# Fitting a nanobody to an Aeromonas transcriptional regulator

How does a binder cover a greasy patch while satisfying the polar groups around it? Our target, a transcriptional regulator from Aeromonas, poses this problem at a largely helical site where leucines and tyrosines lie alongside glutamate, histidine and arginines.

Target sequence: MQDVIDELNEMVRQAGSQAVASDLICQETGYSMPQSTISRLCRGEGKAGLICLTAYALRHALARRAVDDEVPPPDFP

Starting nanobody: QVQLQESGGGLVQAGGSLRLSCAVSGSLEGILFTDWYRQAPGKQRELVASLSNGGSTLYADSVKGRFTITRDNAKNTVYLQMNSLKPEDTAVYYCHAIRVPGGDFSDFDEYWGQGTQVTVSS

Backbone model:
């Protein structure tokens, strides 16, 4: 379990903040995950299943952001 | 109340291709993720590919570039296209779904299919 908590903290750092992580999860899933909940989960405070689900959702959101931030090659005219 | 029914497993030669199907039925509202896991004998079950309801995909490093997860919304079916198969891909492959009824992450449910055997011969 500590491995997943550590991964969640790293992904929140990659997102930029707990607030940004909250926004990214909402964009990815359509469901709200409040910043205060993310804060508790990052401290290991919460059910193991919710910590895992939150990490899973954020991993998806960060993967999407990385693709969206790439500069695509110019279209062939 | 989600049912997952896998099909498409079998025996294939190394370098070959196989497409797994996971038919999803029941209460489809609130499904956030539909995934493929696999488990080889004596090993822990591992994530192979994940597809979010928003269309984002994740892959295990060992299958990137060879496997593709897709969804056909008209058929409520998720596919795993497996190309360039290797003997180390031999495993039971499981369909998995996470559903969040009512929009509350704390009340999520997990669903598993019964698994389909994929065997890759050298």
């Amino acid at each position: 379990m500590q491995d997943v908590i550590d991964e969640l903290n790293e992904m929140v750092r990659q997102a930029g903040s707990q607030a940004v992580a909250s926004d990214l999860i909402c964009q990815e899933t359509g469901y709200s995950m409040p910043q205060s909940t993310i804060s508790r989960l990052c401290r290991g405070e919460g059910k193991a299943g919710l910590i895992c689900l939150t990490a899973y959702a954020l991993r998806h959101a960060l993967a999407r952001r990385a693709v969206d931030d790439e500069v695509p090659p110019p279209d062939f005219p | 109340q989600v049912q997952l029914q896998e099909s498409g497993g079998g025996l294939v030669q190394a370098g070959g291709s196989l497409r797994l199907s996971c038919a999803v039925s029941g209460s489809l509202e609130g499904i956030l993720f539909t995934d493929w896991y696999r488990q080889a004998p004596g090993k822990q079950r591992e994530l192979v590919a994940s597809l979010s309801n928003g269309g984002s995909t994740l892959y295990a490093d060992s299958v990137k570039g060879r496997f593709t997860i897709t969804r056909d919304n008209a058929k409520n079916t998720v596919y795993l296209q497996m190309n360039s198969l290797k003997p180390e891909d031999t495993a039971v492959y499981y369909c998995h779904a996470i559903r969040v009824p009512g929009g509350d992450f704390s009340d999520f449910d997990e669903y598993w299919g019964q698994g389909t055997q994929v065997t890759v011969s050298s």

All structures and binding outcomes here are computed, and none is measured. Numbering is sequential along each chain and follows no antibody scheme.

At the start, the binder's CDR1 and CDR3 loops make mostly packing contacts, while CDR2 supplies most of the hydrogen bonds. Each mutant is made from, and compared with, the current lead, initially this starting design.

## S to V at position 50, S to I at position 56

Binder S50 hydrogen-bonds to target Y56 and H60, while binder S56 bonds to target H60 and touches R64. Under these mutations, predicted binding is far worse, so the starting design stays.

No reliable pose emerges. Losing the hydroxyls may be costly, but neither mutation can be blamed individually.

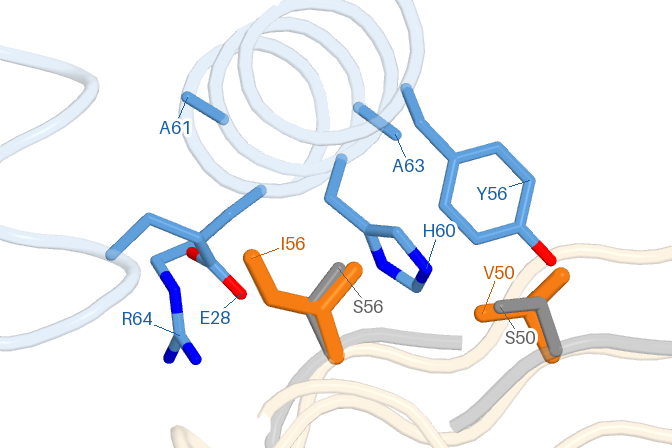
S to V at position 50 and S to I at position 56, laid onto the starting pose near target Y56, H60 and R64, with old side chains gray, new ones orange and target residues blue. In every panel, a dashed line is a polar contact in that particular model; only those that persist from model to model count as bonds in the text.

## F to W at position 105

Binder F105 rests against target I25, T29, Y31, S32, M33 and L53. Given tryptophan here, the binder is predicted to bind better, and this mutant becomes the current lead.

W105 keeps most of that packing, reaches target A57 and hydrogen-bonds to the backbone of target S32. The larger ring and its NH donor probably suit this mostly nonpolar spot. CDR2 also gains hydrogen bonds to target E28.

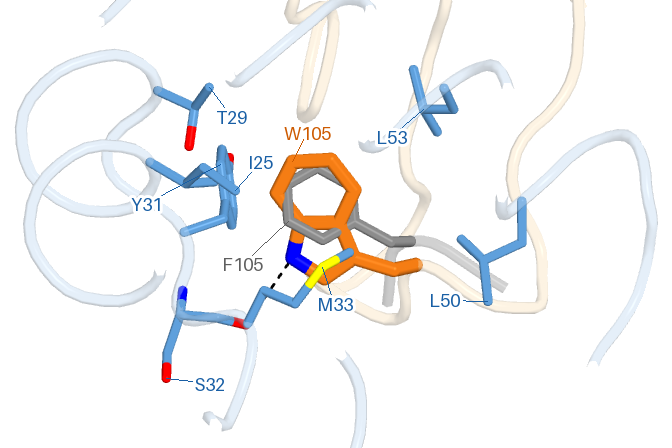
F to W at position 105, among target I25, Y31, S32, M33 and L53.

## G to S at position 55

Binder G55 only grazes target E28 and R64. Binding-wise, the mutant is predicted to be essentially unchanged, and it is not kept.

Serine makes equally marginal contact, apparently adding nothing useful.

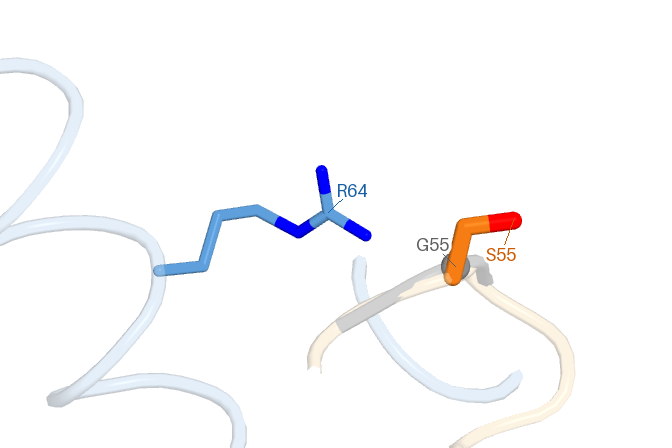
G to S at position 55, near target R64.

## D to F at position 35, L to Q at position 58

Binder D35 hydrogen-bonds to target Y56, and binder L58 lies against target R59 and H60. Once both are mutated, the binder is expected to grip far more loosely than the current lead, which stands.

Both replacements still pack, but target Y56 loses its hydrogen bonds to binder positions 35 and 50. An unsatisfied tyrosine hydroxyl could explain the loss, though glutamine may contribute.

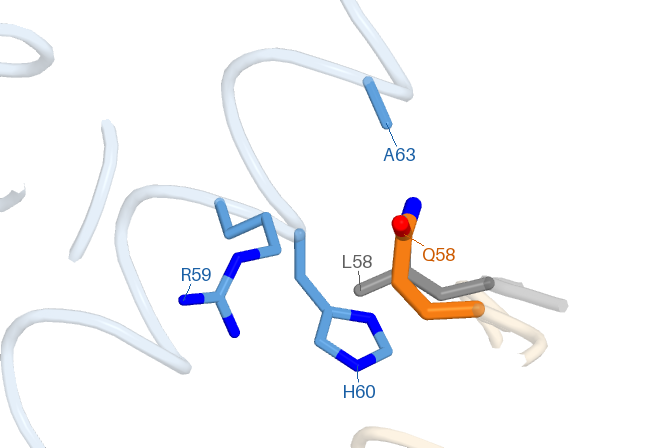
L to Q at position 58, beside target R59, H60 and A63.

## S to W at position 50, W to A at position 105

Binder S50 bonds to target Y56 and H60, while binder W105 covers the patch around target Y31 and M33. The predicted outcome is a large loss of affinity, and both mutations are dropped.

The complex cannot be placed with confidence. Crowding at position 50 and lost packing at 105 are both plausible causes.

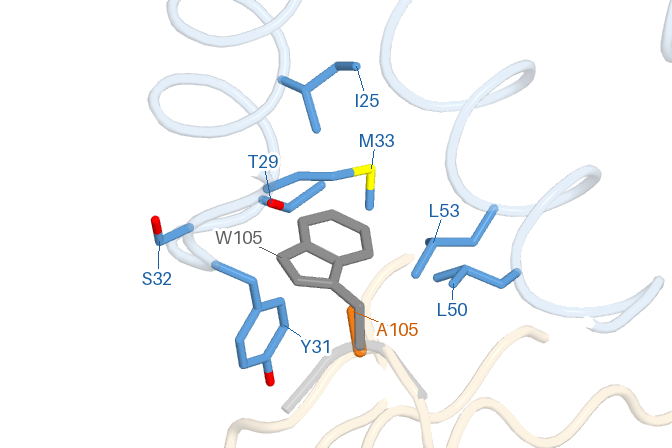
W to A at position 105, among target I25, Y31, M33 and L53.

## L to I at position 58, G to L at position 103

Binder L58 contacts target R59 and H60, and binder G103 brushes target Y31. If these mutations are introduced, the computed verdict is impaired binding, so neither is kept.

I58 retains both partners, and binder L103 and V100 now meet target Y31. These contacts do not explain the decline.

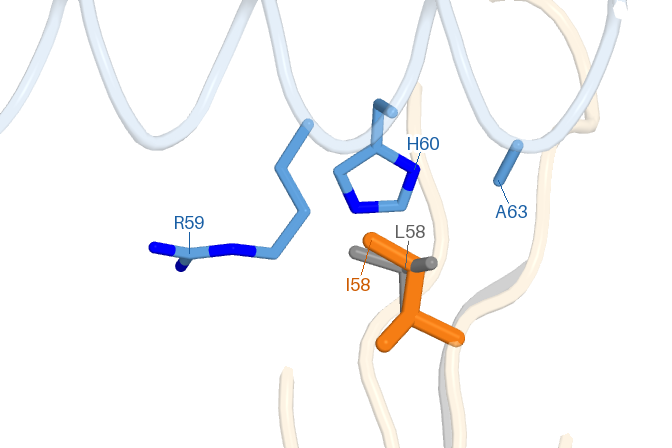
L to I at position 58, beside target R59, H60 and A63.

## L to V at position 58

Here binder L58, against target R59 and H60, changes alone. Under this mutation, modelled binding is worse, and leucine stays.

Valine touches target H60 but loses R59. Leucine's reach and shape probably fit better than a short, beta-branched side chain.

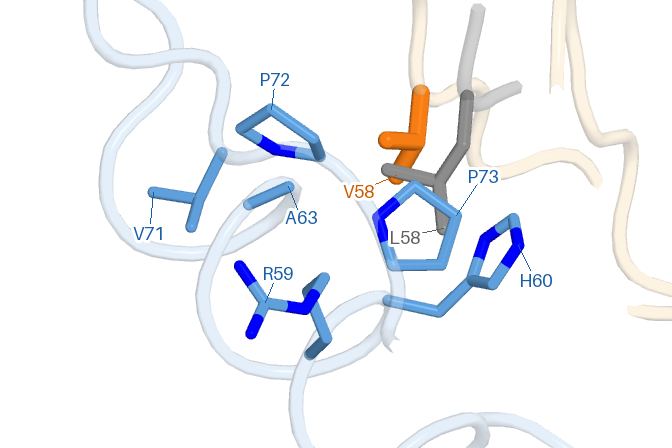
L to V at position 58, near target R59, H60 and A63.

## G to P at position 54, F to D at position 108

The backbone of binder G54 bonds to target E28 and R64, and binder F108 covers target G49, L50 and L53. Given this pair, the binder is expected to bind far worse, so the current lead holds.

Proline, which has no backbone NH, packs without either hydrogen bond. Aspartate touches only target L53 and brings charge to a nonpolar surface. Either change could be costly.

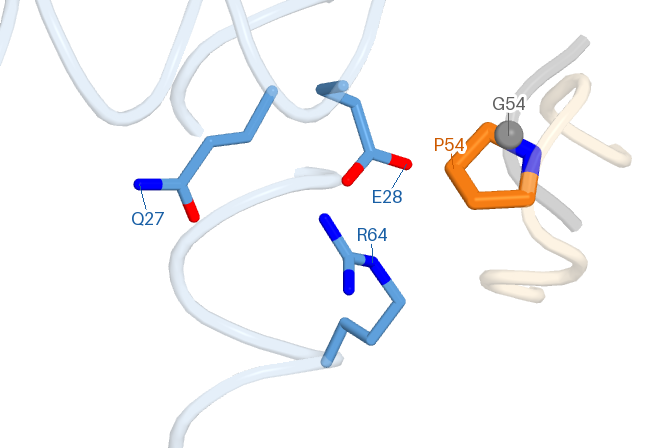
G to P at position 54, near target Q27, E28 and R64.

## N to L at position 53

Binder N53 touches target T29 and hydrogen-bonds to its backbone. Binding-wise, the leucine mutant is predicted to be impaired, and it is set aside.

Leucine scarcely reaches target T29, and its side chain cannot donate a hydrogen bond, suggesting that this position needs a donor.

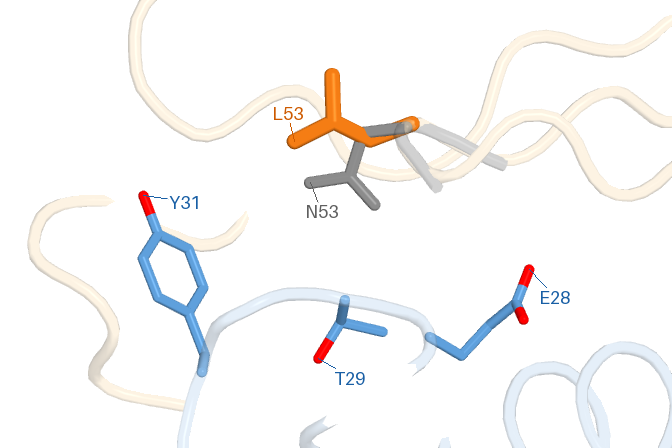
N to L at position 53, near target E28, T29 and Y31.

## N to R at position 53, S to E at position 106

Binder N53 bonds to the backbone of target T29, while binder S106 skims target K47 and L50. Once both are mutated, the binder is predicted to grip more tightly, making this the current lead.

R53 preserves the backbone bond and leans on target Y31. E106 forms a salt bridge with target R40 and bonds through its backbone to target K47. Either mutation, or both, may supply the gain.

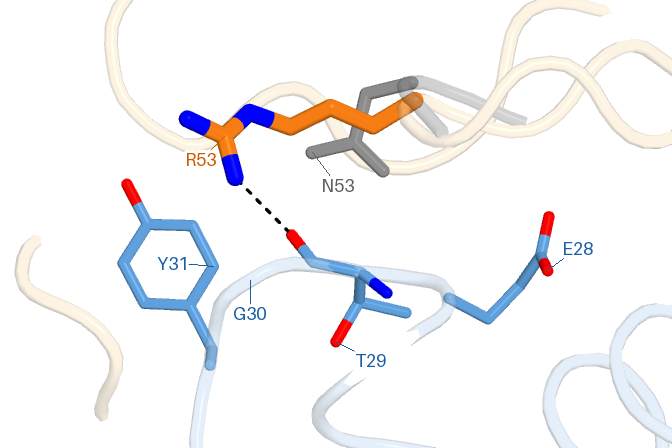
N to R at position 53, near target E28, T29, G30 and Y31.

## V to L at position 100

Binder V100 makes only glancing contact with target L53. The prediction is no real change in affinity, so the current lead stays.

Leucine reaches target Y31, but hydrogen bonds to target Y31 and E28 disappear elsewhere, perhaps cancelling the benefit.

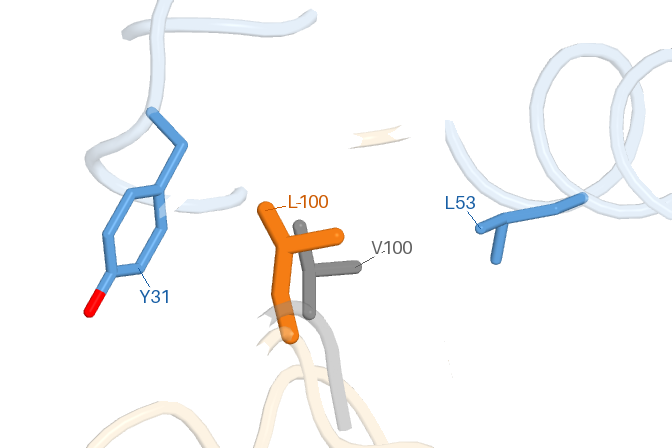
V to L at position 100, near target Y31 and L53.

## D to N at position 107

Binder D107 has no stable target contact. If asparagine is introduced, the computed verdict is no appreciable change, and aspartate is retained.

Asparagine also finds no partner, so the charge here seems unimportant.

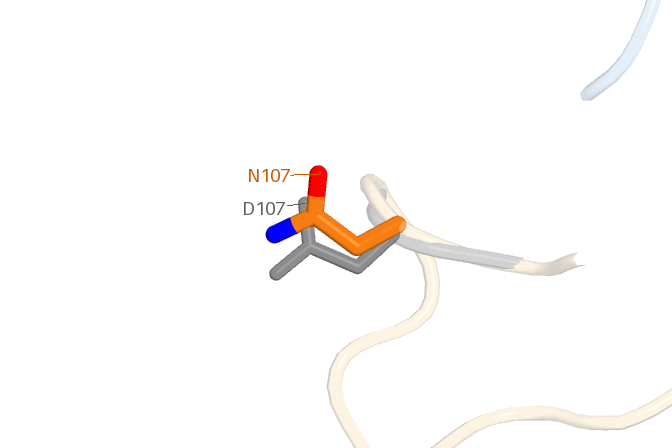
D to N at position 107, with no target residue close enough to draw.

## T to M at position 34, G to A at position 54, V to L at position 100

Binder T34 has no steady partner, binder G54 bonds to target E28 and R64, and binder V100 grazes target L53. Under these mutations, predicted binding is better, and all three enter the current lead.

M34 still lacks steady contact. A54 loses the bond to target R64 but keeps the backbone bond to E28 and packs against it. L100 meets target Y31, and binder F33 gains target T29. Since L100 alone is neutral, the gain probably involves M34, A54 or the combination.

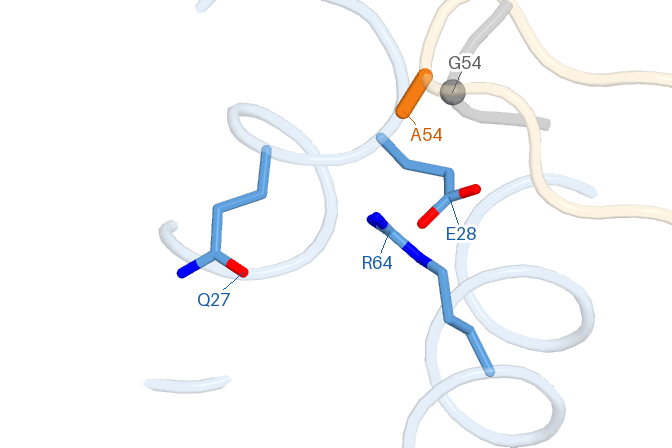
G to A at position 54, near target Q27, E28 and R64.

## S to Y at position 56, L to Q at position 100

Binder S56 hydrogen-bonds to target E28 and H60, and binder L100 rests on target Y31. Given these mutations, the binder is predicted to bind far worse, so both are discarded.

Q100 still touches target Y31. The new tyrosine lies against target E28 and R64 without serine's hydrogen bonds, making it the likelier, though unproven, cause.

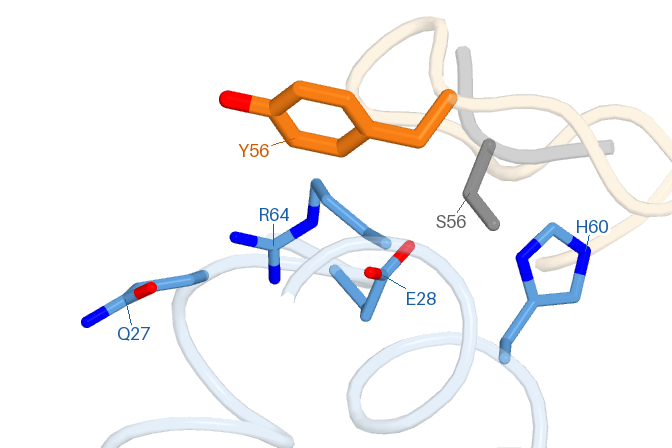
S to Y at position 56, near target E28, H60 and R64.

## F to Y at position 33, L to I at position 51, F to W at position 108

Binder F33 contacts target T29, L53, Y56, A57 and H60. Binder L51 brushes target H60, and binder F108 covers target G49, L50 and L53. Binding-wise, this mutant is modelled as impaired, and it is not kept.

Y33 loses target T29, W108 loses target L50, and I51 remains peripheral. CDR2 also sheds contacts with target E28, so the larger rings may shift the fit.

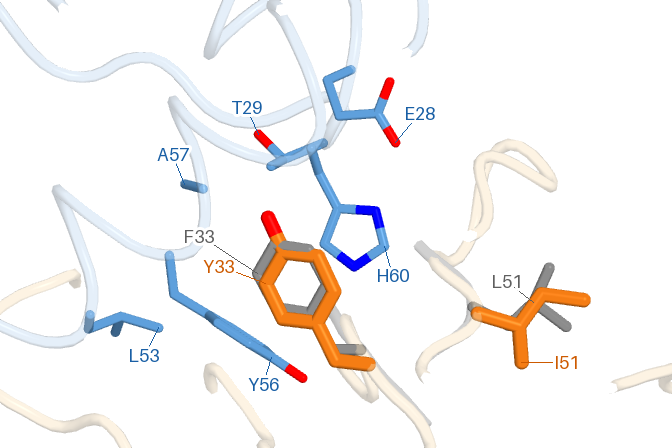
F to Y at position 33 and L to I at position 51, near target T29, L53, Y56 and H60.

## L to Q at position 32, E to L at position 106

Binder L32 sits against target T29 and Y31, and binder E106 pairs with target R40. Once both are mutated, the expected grip is far looser, and the current lead stands.

Q32 keeps only target Y31, while L106 hardly reaches target L50. Reduced packing and the missing salt bridge may both matter.

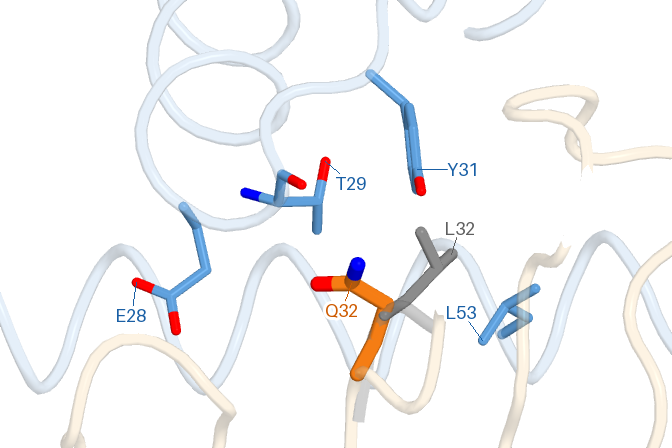
L to Q at position 32, near target E28, T29, Y31 and L53.

## D to N at position 107, in the updated lead

Binder D107 still lacks a steady target partner. The predicted outcome is essentially unchanged affinity, and the mutation is left out.

Asparagine again makes no lasting contact, as befits a position outside the interface.

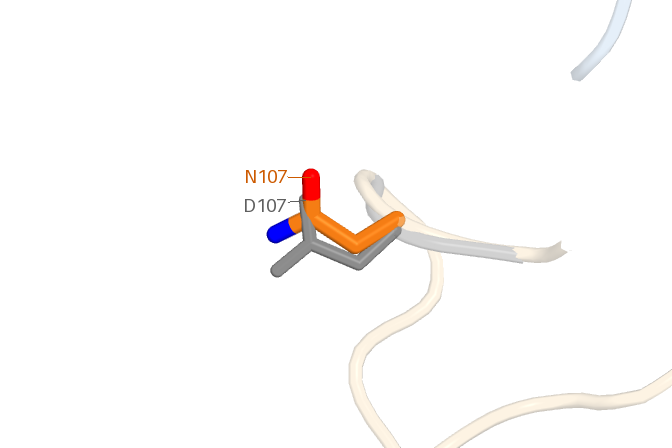
D to N at position 107, with no target residue within drawing range.

## The resulting design

The best design carries T to M at position 34, N to R at 53, G to A at 54, V to L at 100, F to W at 105 and S to E at 106. It is predicted to bind far better than the start, with a confidently modelled interface.

Final sequence: QVQLQESGGGLVQAGGSLRLSCAVSGSLEGILFMDWYRQAPGKQRELVASLSRAGSTLYADSVKGRFTITRDNAKNTVYLQMNSLKPEDTAVYYCHAIRLPGGDWEDFDEYWGQGTQVTVSS

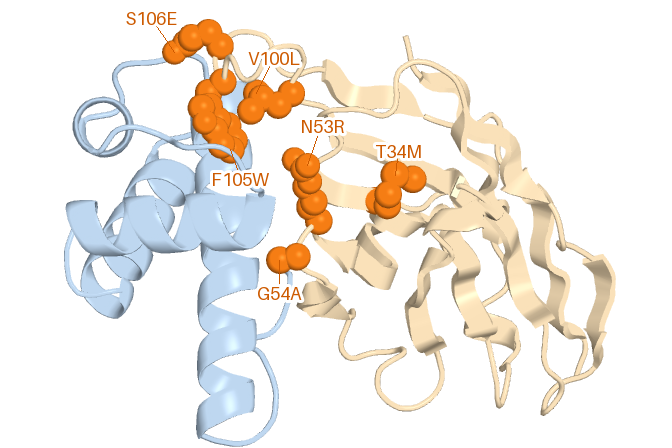
The whole final complex, with the target pale blue, the binder pale orange and side chains that differ from the start as orange spheres.

## What this target wants

The predictions favor a nonpolar core of binder L32, F33, I98, W105 and F108 over the surface around target Y31, L53 and Y56. Tryptophan at 105 is the only gain isolated by a single mutation. Leucine is preferred at binder position 58, against target R59 and H60.

Beside this core, they favor small polar side chains, with binder D35, S50, S52 and S56 bonding to target Y56, H60 and E28. Binder position 53 appears to need a donor for the backbone of target T29. Alanine at binder 54 and glutamate at 106, facing target R40, have support only in combinations.

The predictions argue against replacing those hydrogen-bonding residues with bulky or greasy ones, or shortening binder L58. Less certainly, because the mutations come in groups, they disfavor proline at binder 54, polar side chains at 32 and 108, and larger rings at 33 and 108.